Mutational analysis of a nanobody directed against a stress-response A/B barrel protein

The surface covered by the nanobody spanned helices, strands and loops of its target, a bacterial stress-response A/B barrel domain-containing protein. All structures and binding effects described here were predicted by computation, and none was measured in a laboratory.

The target sequence was: MMKHIFIGKTYQGKTEAELSAVVDILRNLPTIFPWLKAFSVEKTLDWSETQAVVLIAEFDSREDWERYMHDPEHLALGEKIKDIIDLSCMSVVQTIA

The starting binder, a 123-residue VHH, was: QLQLVESGGGLVQPGGSLRLSCEASGFISDINLDGWYRQAPGKQRELVAFILGPGITNYADSVKGRFTISRDNAKNTVYLQMNSLRPEDTAIYYCAKKFLGPVEGLPLNEDYWGKGTPVTVSS

The predicted pose of the binder on its target:
């Protein structure tokens, strides 16, 4: 069981409405990737410190995680969010559940 | 260990072009973010461009339409084509690589940086 954790901060000056649009896009991931075992995406609470989205996805195996990472629909999601979320400074980590 | 080596910097006239290269030793991965950063004297390092995975690119507003980032996975090399150079592009340019998942044989959770290549655009 592998857990994938993504934290993406917005570029400076982005609005809450723009971040909410990102959250809405990302909430469709379980529909796109039915092999996800667990999934959550939420905005951070402390906007004075961090304006970001946090995404947590669980996979049965490293192979399923790699399948997700290489999927063309995953790439398409990156394109949809890249002007709001600063992907150059994203945090991406994996843990064993 | 992974090392990043930049090349292609130098002195150029305004309006000229340079192509920077960043060659990575040892490893090939397609699950990574490669970036070019620059730092002018007395200023903070800033992102110039990045390329993520098979082809998501993004650019600083100040370089859009003039600079192009690309990657040649067979050569394990990332390029920055810089056209229509301006004096404000003068900086030390650094490449950086972030792996987005575990890479066998590398220390986990490290960002890797080159030593930098200077670019001077004469005014």
């Amino acid at each position: 069981m592998m857990k994938h954790i993504f934290i993406g901060k917005t570029y400076q000056g982005k609005t809450e409405a723009e971040l909410s649009a990102v959250v809405d896009i990302l909430r469709n991931l379980p529909t796109i990737f039915p092999w996800l075992k667990a999934f959550s995406v939420e905005k951070t609470l402390d906007w004075s410190e961090t304006q970001a989205v946090v995404l947590i996805a669980e996979f049965d195996s490293r192979e399923d995680w790699e399948r997700y990472m290489h999927d063309p629909e995953h790439l398409a999601l990156g394109e949809k969010i890249k002007d709001i979320i600063d992907l150059s400074c994203m945090s991406v980590v994996q843990t064993i559940a | 260990q992974l090392q990043l080596v930049e090349s292609g910097g130098g002195l150029v006239q305004p309006g000229g072009s340079l192509r920077l290269s960043c060659e990575a030793s040892g490893f090939i991965s397609d699950i990574n973010l490669d970036g070019w950063y620059r730092q002018a004297p007395g200023k903070q390092r800033e992102l110039v461009a990045f390329i993520l995975g098979p082809g998501i690119t993004n650019y600083a507003d100040s370089v859009k339409g003039r600079f192009t980032i690309s990657r040649d996975n067979a050569k394990n090399t990332v390029y920055l084509q810089m056209n229509s150079l301006r004096p404000e592009d003068t900086a030390i340019y650094y490449c950086a690589k972030k792996f987005l998942g575990p890479v066998e044989g590398l220390p986990l959770n490290e960002d890797y940086w080159g030593k930098g290549t200077p670019v001077t655009v004469s005014s």

Residues were numbered sequentially along each chain, not by an antibody scheme. Each variant was made by mutating the best binder so far, termed the parent, and was compared with it.

The first variant changed aspartate 30 to leucine in CDR1 and proline 102 to aspartate in CDR3. Asp30 had hydrogen-bonded to target His70, while Pro102 had rested against target Arg62, Trp65 and Gln94, its backbone bonding to the arginine. The variant was predicted to engage the target less strongly than the parent did. It could not be placed reliably, so the loss of either residue's contacts remained a possible cause.

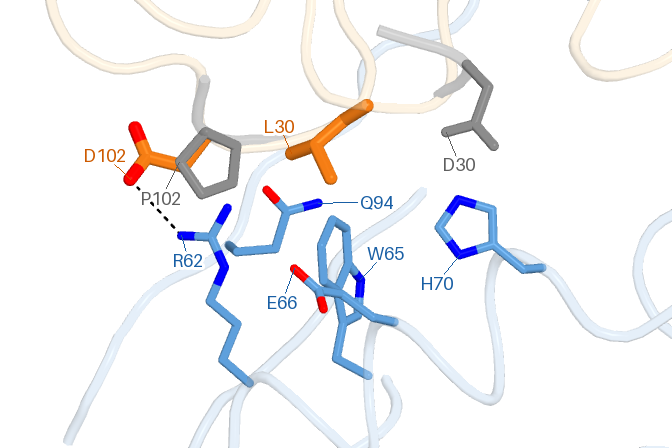
Proline 102 to aspartate and aspartate 30 to leucine (old side chains gray, new ones orange), with target Arg62, Trp65, His70 and Gln94 in blue. The close-ups each come from a single predicted structure, whose polar contacts are dashed; only those that persist from model to model count as bonds in the text.

Aspartate 30 to glutamate was combined with isoleucine 56 to aspartate in CDR2. Asp30 had bonded to target His70, and Ile56 had lain against target Leu75, Gly78 and Glu79. Affinity was estimated to be lower than the parent's. No dependable binding geometry emerged; a carboxylate near target Glu79 may have been repelled, although neither mutation was tested alone.

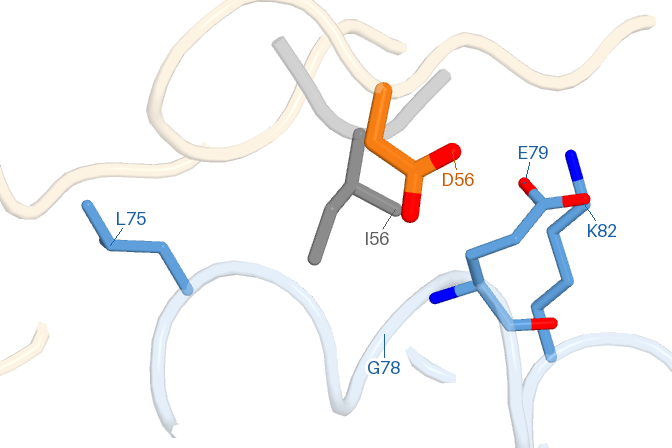
Isoleucine 56 to aspartate, with target Leu75, Gly78, Glu79 and Lys82.

Glycine 55 to tyrosine in CDR2 accompanied lysine 98 to valine in CDR3. Gly55 had only grazed target Glu79, as had Lys98 target Ser88 and Met90. With these mutations, the modelled binder appeared to bind far less tightly. Its placement was uncertain, and the faint original contacts did not explain so large a loss.

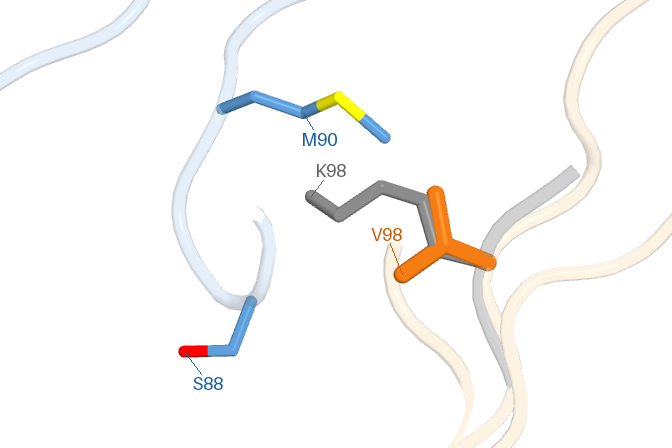
Lysine 98 to valine, overlaid on the parent's pose, with target Ser88 and Met90.

Isoleucine 56 to valine shortened the side chain lying against target Leu75, Gly78 and Glu79. This variant was predicted to engage the target more strongly, and it became the parent. Val56 retained contact with target Gly78 and Glu79 but not Leu75. A smaller nonpolar group may have fitted more comfortably against the helix, where glycine leaves the backbone exposed.

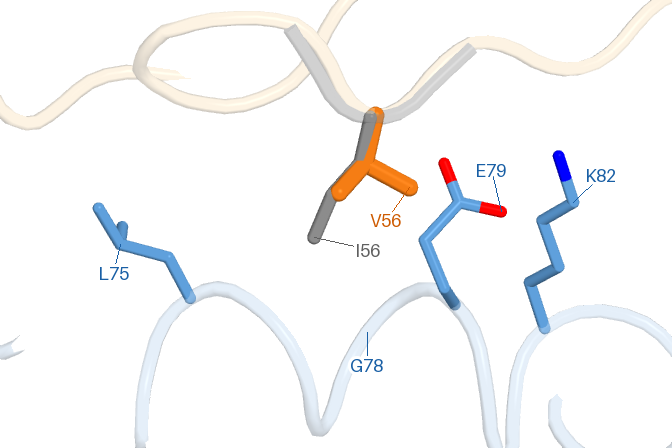
Isoleucine 56 to valine, beside target Leu75, Gly78, Glu79 and Lys82.

Isoleucine 31 to leucine altered a CDR1 residue that, in this parent, contacted target Met69 and His70. Estimated affinity was close to that of the parent, which was retained. Leu31 also reached target Trp65, and binder Leu33 gained contact with target Ser88, but the two isomers presumably buried similar amounts of nonpolar surface.

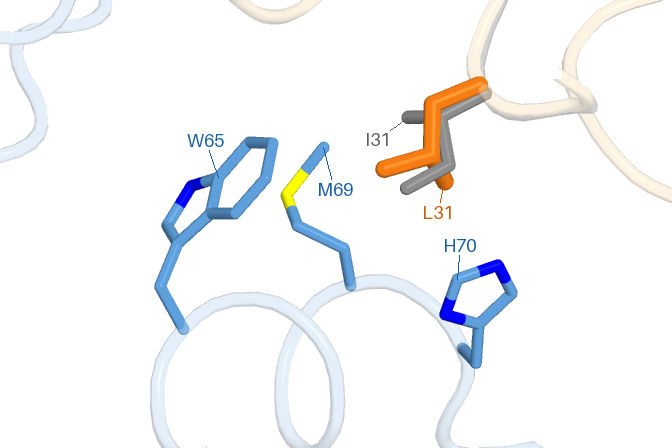
Isoleucine 31 to leucine, with target Trp65, Met69 and His70.

Asparagine 109 to aspartate placed a charge on a CDR3 residue that had rested on target Val93. In the prediction the binder bound about as tightly, and the mutation was not kept. Asp109 made no persistent contact with the target, suggesting that the original one contributed little.

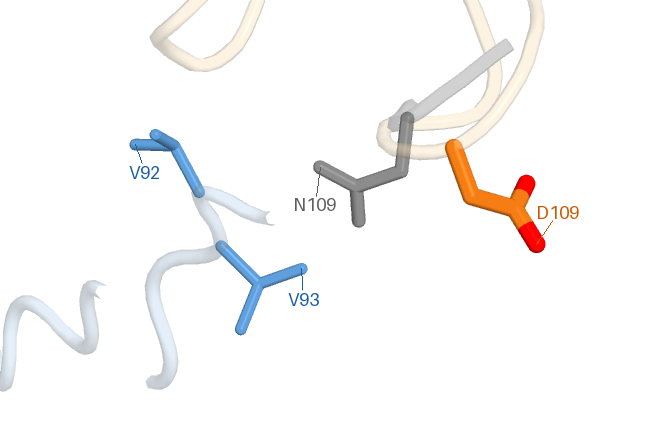
Asparagine 109 to aspartate, with target Val92 and Val93.

Phenylalanine 50 to tyrosine and glycine 53 to phenylalanine were made together in CDR2. Phe50 had covered target loop residues Leu87 and Ser88, whereas Gly53 had no stable partner. The variant was computed to engage the target more strongly and became the parent. Tyr50 preserved the loop contacts, and Phe53 settled against target His70 and Leu75. The added ring plausibly buried more of the helical surface, but the two contributions were not separated.

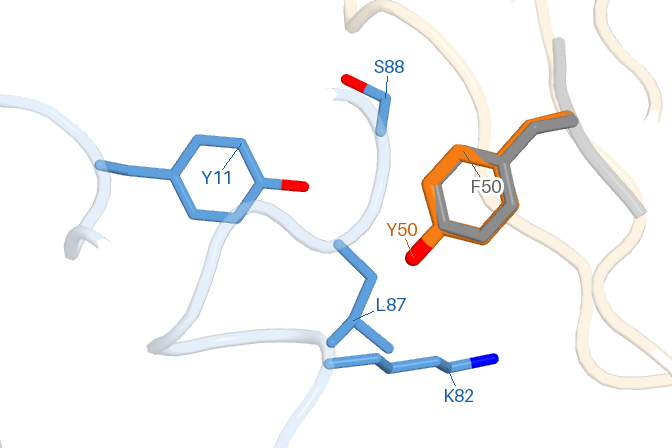
Phenylalanine 50 to tyrosine, with target Tyr11, Lys82, Leu87 and Ser88.

Phenylalanine 53 to isoleucine was paired with leucine 100 to threonine in CDR3. Phe53 had contacted target His70 and Leu75; Leu100 had lain on target Met90 and Val92, its backbone bonding to target Gln94. Estimated affinity was far lower than the parent's. Ile53 no longer reached target His70, nor Thr100 target Met90, and the binder shifted. Its Pro54 and Val56 parted from target Leu75 and Glu79, respectively, and its Pro102 lost the bond to target Arg62. The smaller side chains probably supported the interface less well.

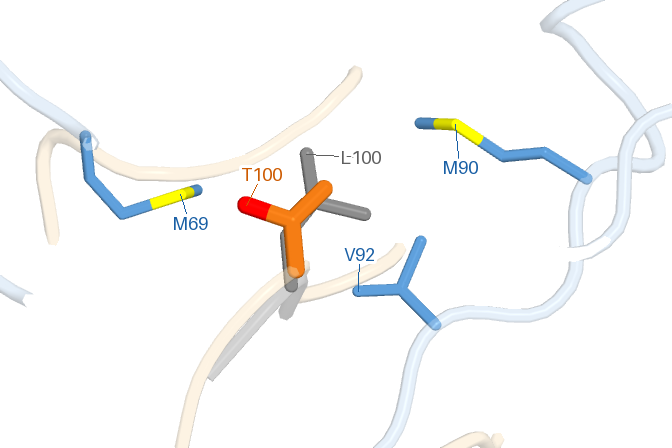
Leucine 100 to threonine, with target Met69, Met90 and Val92.

Leucine 100 to tryptophan came with glycine 101 to tyrosine. Leu100 had sat on target Met90 and Val92, and Gly101 had brushed target Trp65 and Gln94. The binder was predicted to bind far less tightly. Trp100 kept the leucine's contacts and Tyr101 met target Trp65, but binder Pro102 lost both that partner and its bond to target Arg62. The added bulk may have displaced this part of CDR3.

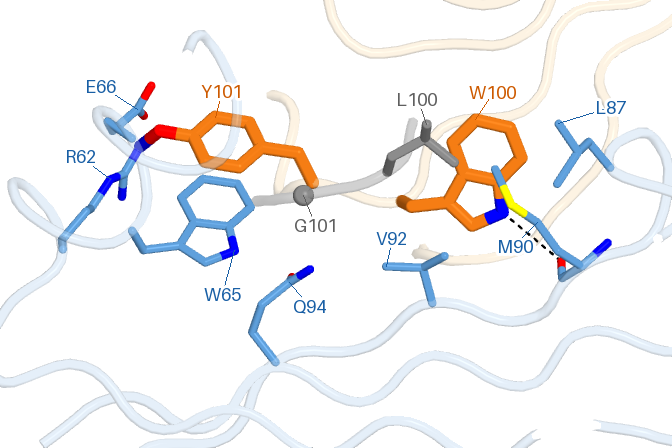
Leucine 100 to tryptophan and glycine 101 to tyrosine, with target Arg62, Trp65, Met90, Val92 and Gln94.

Proline 54 to threonine replaced a CDR2 residue in contact with target Leu75. The variant was predicted to engage the target about as strongly as the parent and was not adopted. Thr54 maintained the contact, and binder Phe53 additionally reached target Met69. The proline ring therefore seemed dispensable.

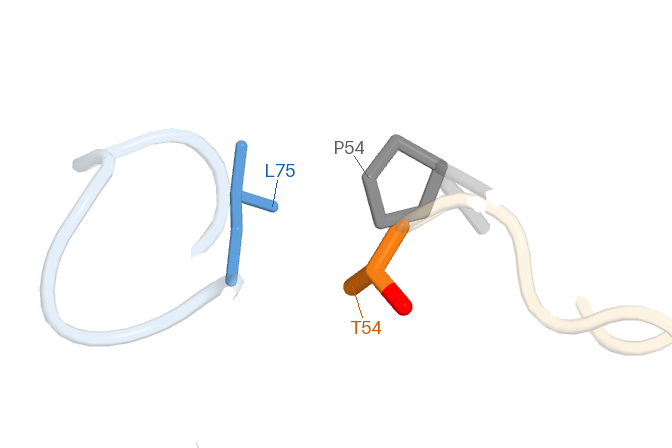
Proline 54 to threonine, beside target Leu75.

Proline 54 to arginine and valine 56 to glutamate were introduced together. Pro54 had touched target Leu75, and Val56 target Gly78, Glu79 and Lys82. Computed affinity fell far below the parent's, and the complex had no well-defined arrangement. Burying long, charged side chains against the helix was probably costly, though the share of each was unknown.

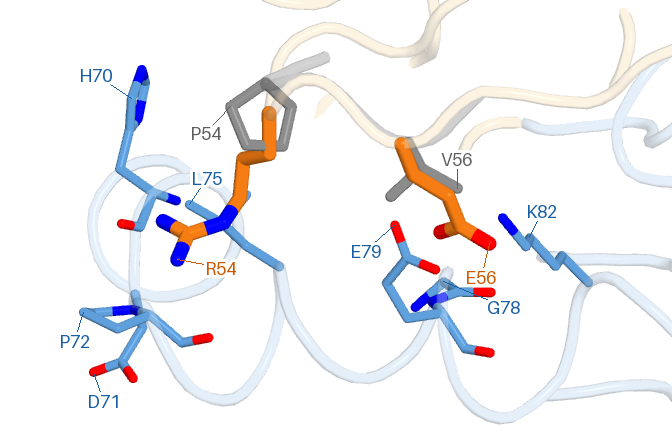
Valine 56 to glutamate and proline 54 to arginine, overlaid on the parent's pose, with target His70, Leu75, Gly78, Glu79 and Lys82.

Proline 102 to glutamine removed a ring that had contacted target Met2, Arg62 and Trp65. The modelled binder appeared to bind about as tightly, and the parent stood. Gln102 kept the backbone bond to target Arg62 and added one to target Gln94, while the ring's packing and the bond from binder Asp30 to target His70 disappeared. Backbone bonding may have offset these losses.

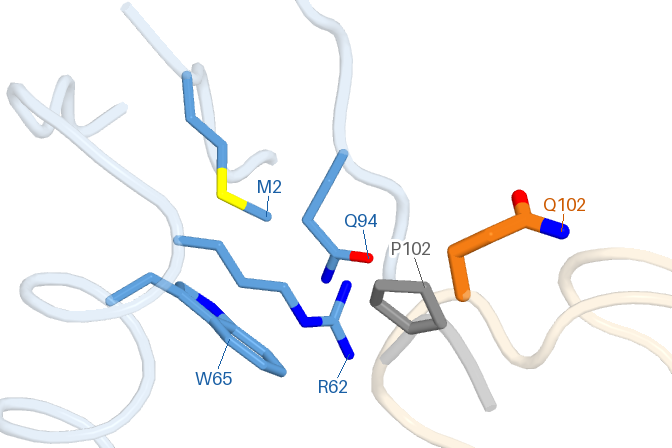
Proline 102 to glutamine, with target Met2, Arg62, Trp65 and Gln94.

In CDR2, threonine 57 to tyrosine was combined with asparagine 58 to threonine. The Thr57 backbone had bonded to target Lys82, and Asn58 to target Tyr11 and the backbone of target Lys82. The variant was predicted to engage the target far less strongly. Tyr57 retained its backbone bond, but Thr58 only skimmed the lysine. Loss of the asparagine's hydrogen bonds was a likely cause, although an effect of Tyr57 could not be excluded.

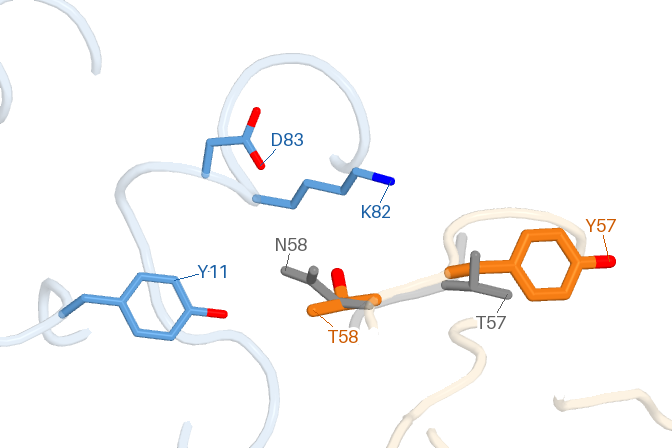
Threonine 57 to tyrosine and asparagine 58 to threonine, with target Tyr11, Lys82 and Asp83.

Asparagine 58 to glutamine accompanied leucine 100 to asparagine. Asn58 had bonded to target Tyr11 and Lys82, and Leu100 had covered target Met90 and Val92. Affinity was estimated to be far lower than the parent's. No trustworthy structure resulted, but the longer amide may have misaligned the hydrogen bonds, and asparagine would be a poor match for a nonpolar patch.

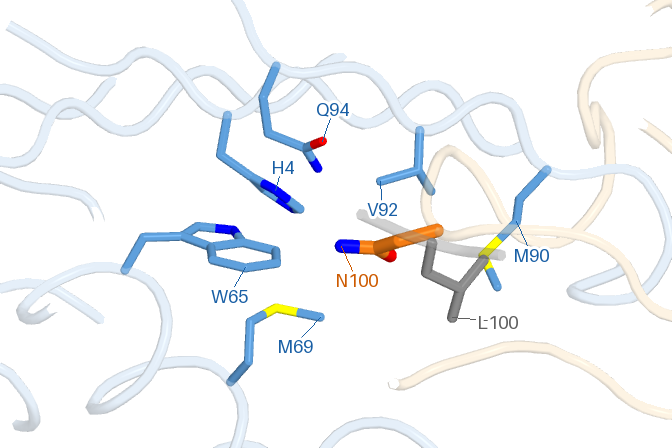
Leucine 100 to asparagine, overlaid on the parent's pose, with target Trp65, Met69, Met90, Val92 and Gln94.

Valine 56 to arginine changed only the residue facing target Gly78, Glu79 and Lys82. With it, the binder was expected to bind far less tightly, and its orientation was unresolved. Although a salt bridge to the glutamate was conceivable, the site apparently could not accommodate arginine's length or charge.

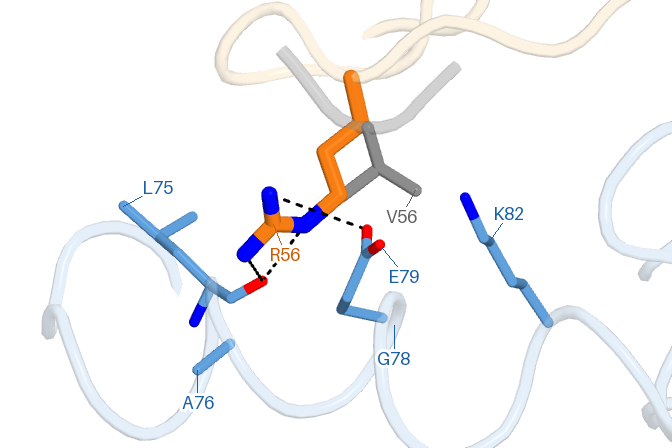
Valine 56 to arginine, with target Leu75, Gly78, Glu79 and Lys82.

Isoleucine 31 to leucine recurred, now with glycine 55 to valine. Ile31 had contacted target Trp65, Met69 and His70, while Gly55 had no lasting contact. The variant was predicted to engage the target more strongly and became the parent. Leu31 kept the same partners and Val55 found no steady one, but binder Lys98 gained a hydrogen bond to the backbone of target Met90. Valine may have acted indirectly by restricting CDR2; however, it was never tested alone, and Leu31 had been neutral only in an earlier parent.

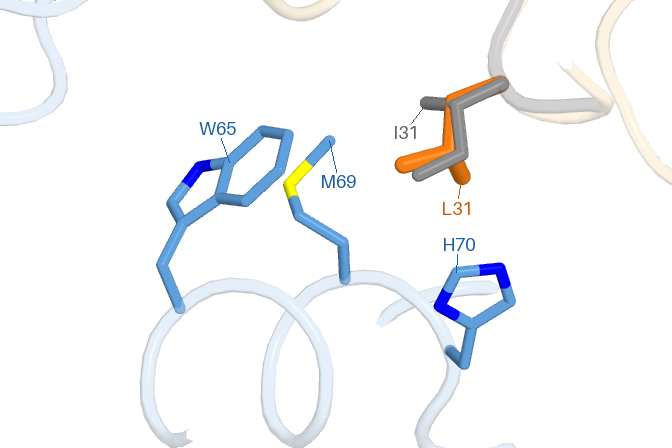
Isoleucine 31 to leucine, beside target Trp65, Met69 and His70.

Tyrosine 50 to threonine replaced the ring lying over target Leu87 and Ser88. Estimated affinity was far lower than the parent's. Thr50 scarcely reached target Ser88; binder Leu33 and Leu47 lost contact with target Leu87 and Ser88, respectively, and binder Asn58 lost its bond to the backbone of target Lys82. The ring thus seemed to support its neighbours' contacts as well as its own.

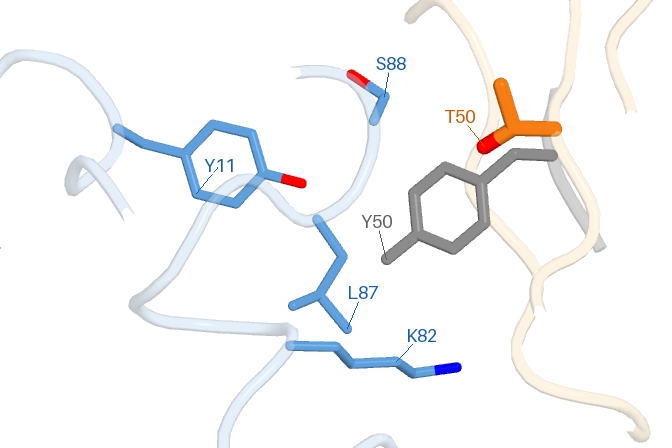
Tyrosine 50 to threonine, with target Tyr11, Lys82, Leu87 and Ser88.

The best design carried isoleucine 31 to leucine, phenylalanine 50 to tyrosine, glycine 53 to phenylalanine, glycine 55 to valine and isoleucine 56 to valine. It was predicted to bind far better than the starting nanobody, through a confidently modelled interface.

Its sequence was: QLQLVESGGGLVQPGGSLRLSCEASGFISDLNLDGWYRQAPGKQRELVAYILFPVVTNYADSVKGRFTISRDNAKNTVYLQMNSLRPEDTAIYYCAKKFLGPVEGLPLNEDYWGKGTPVTVSS

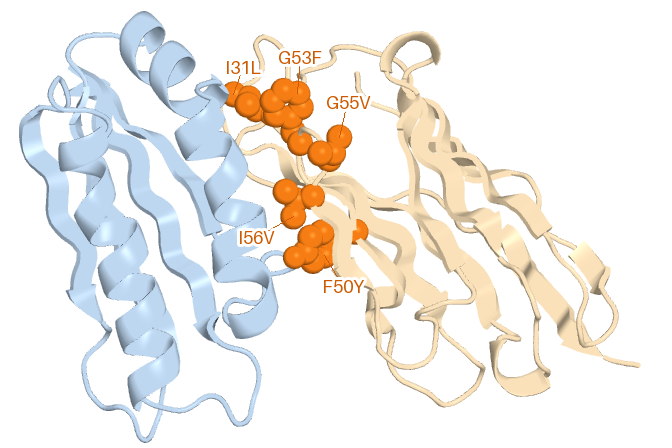
The final complex, with the target pale blue, the binder pale orange and side chains that differ from the start as orange spheres.

Overall, the predictions favored nonpolar packing supported by hydrogen bonds, many involving backbone. Against the target's helices, they favored leucine or isoleucine at binder position 31, a compact valine at 56 and, on the evidence of paired mutations, phenylalanine at 53. The target loop bearing Leu87 and Ser88 called for an aromatic ring at binder position 50. Paired mutations also argued for keeping binder Asn58 beside target Lys82, and a medium-sized hydrophobic residue, binder Leu100, over target Met90 and Val92. Binder positions 54, 102 and 109 tolerated threonine, glutamine and aspartate, respectively. The clearest changes to avoid were arginine at 56 and threonine at 50; acidic residues at 56, polar ones at 100 and bulky aromatics at 55, 100 or 101 were also disfavored, though each was seen only alongside another mutation.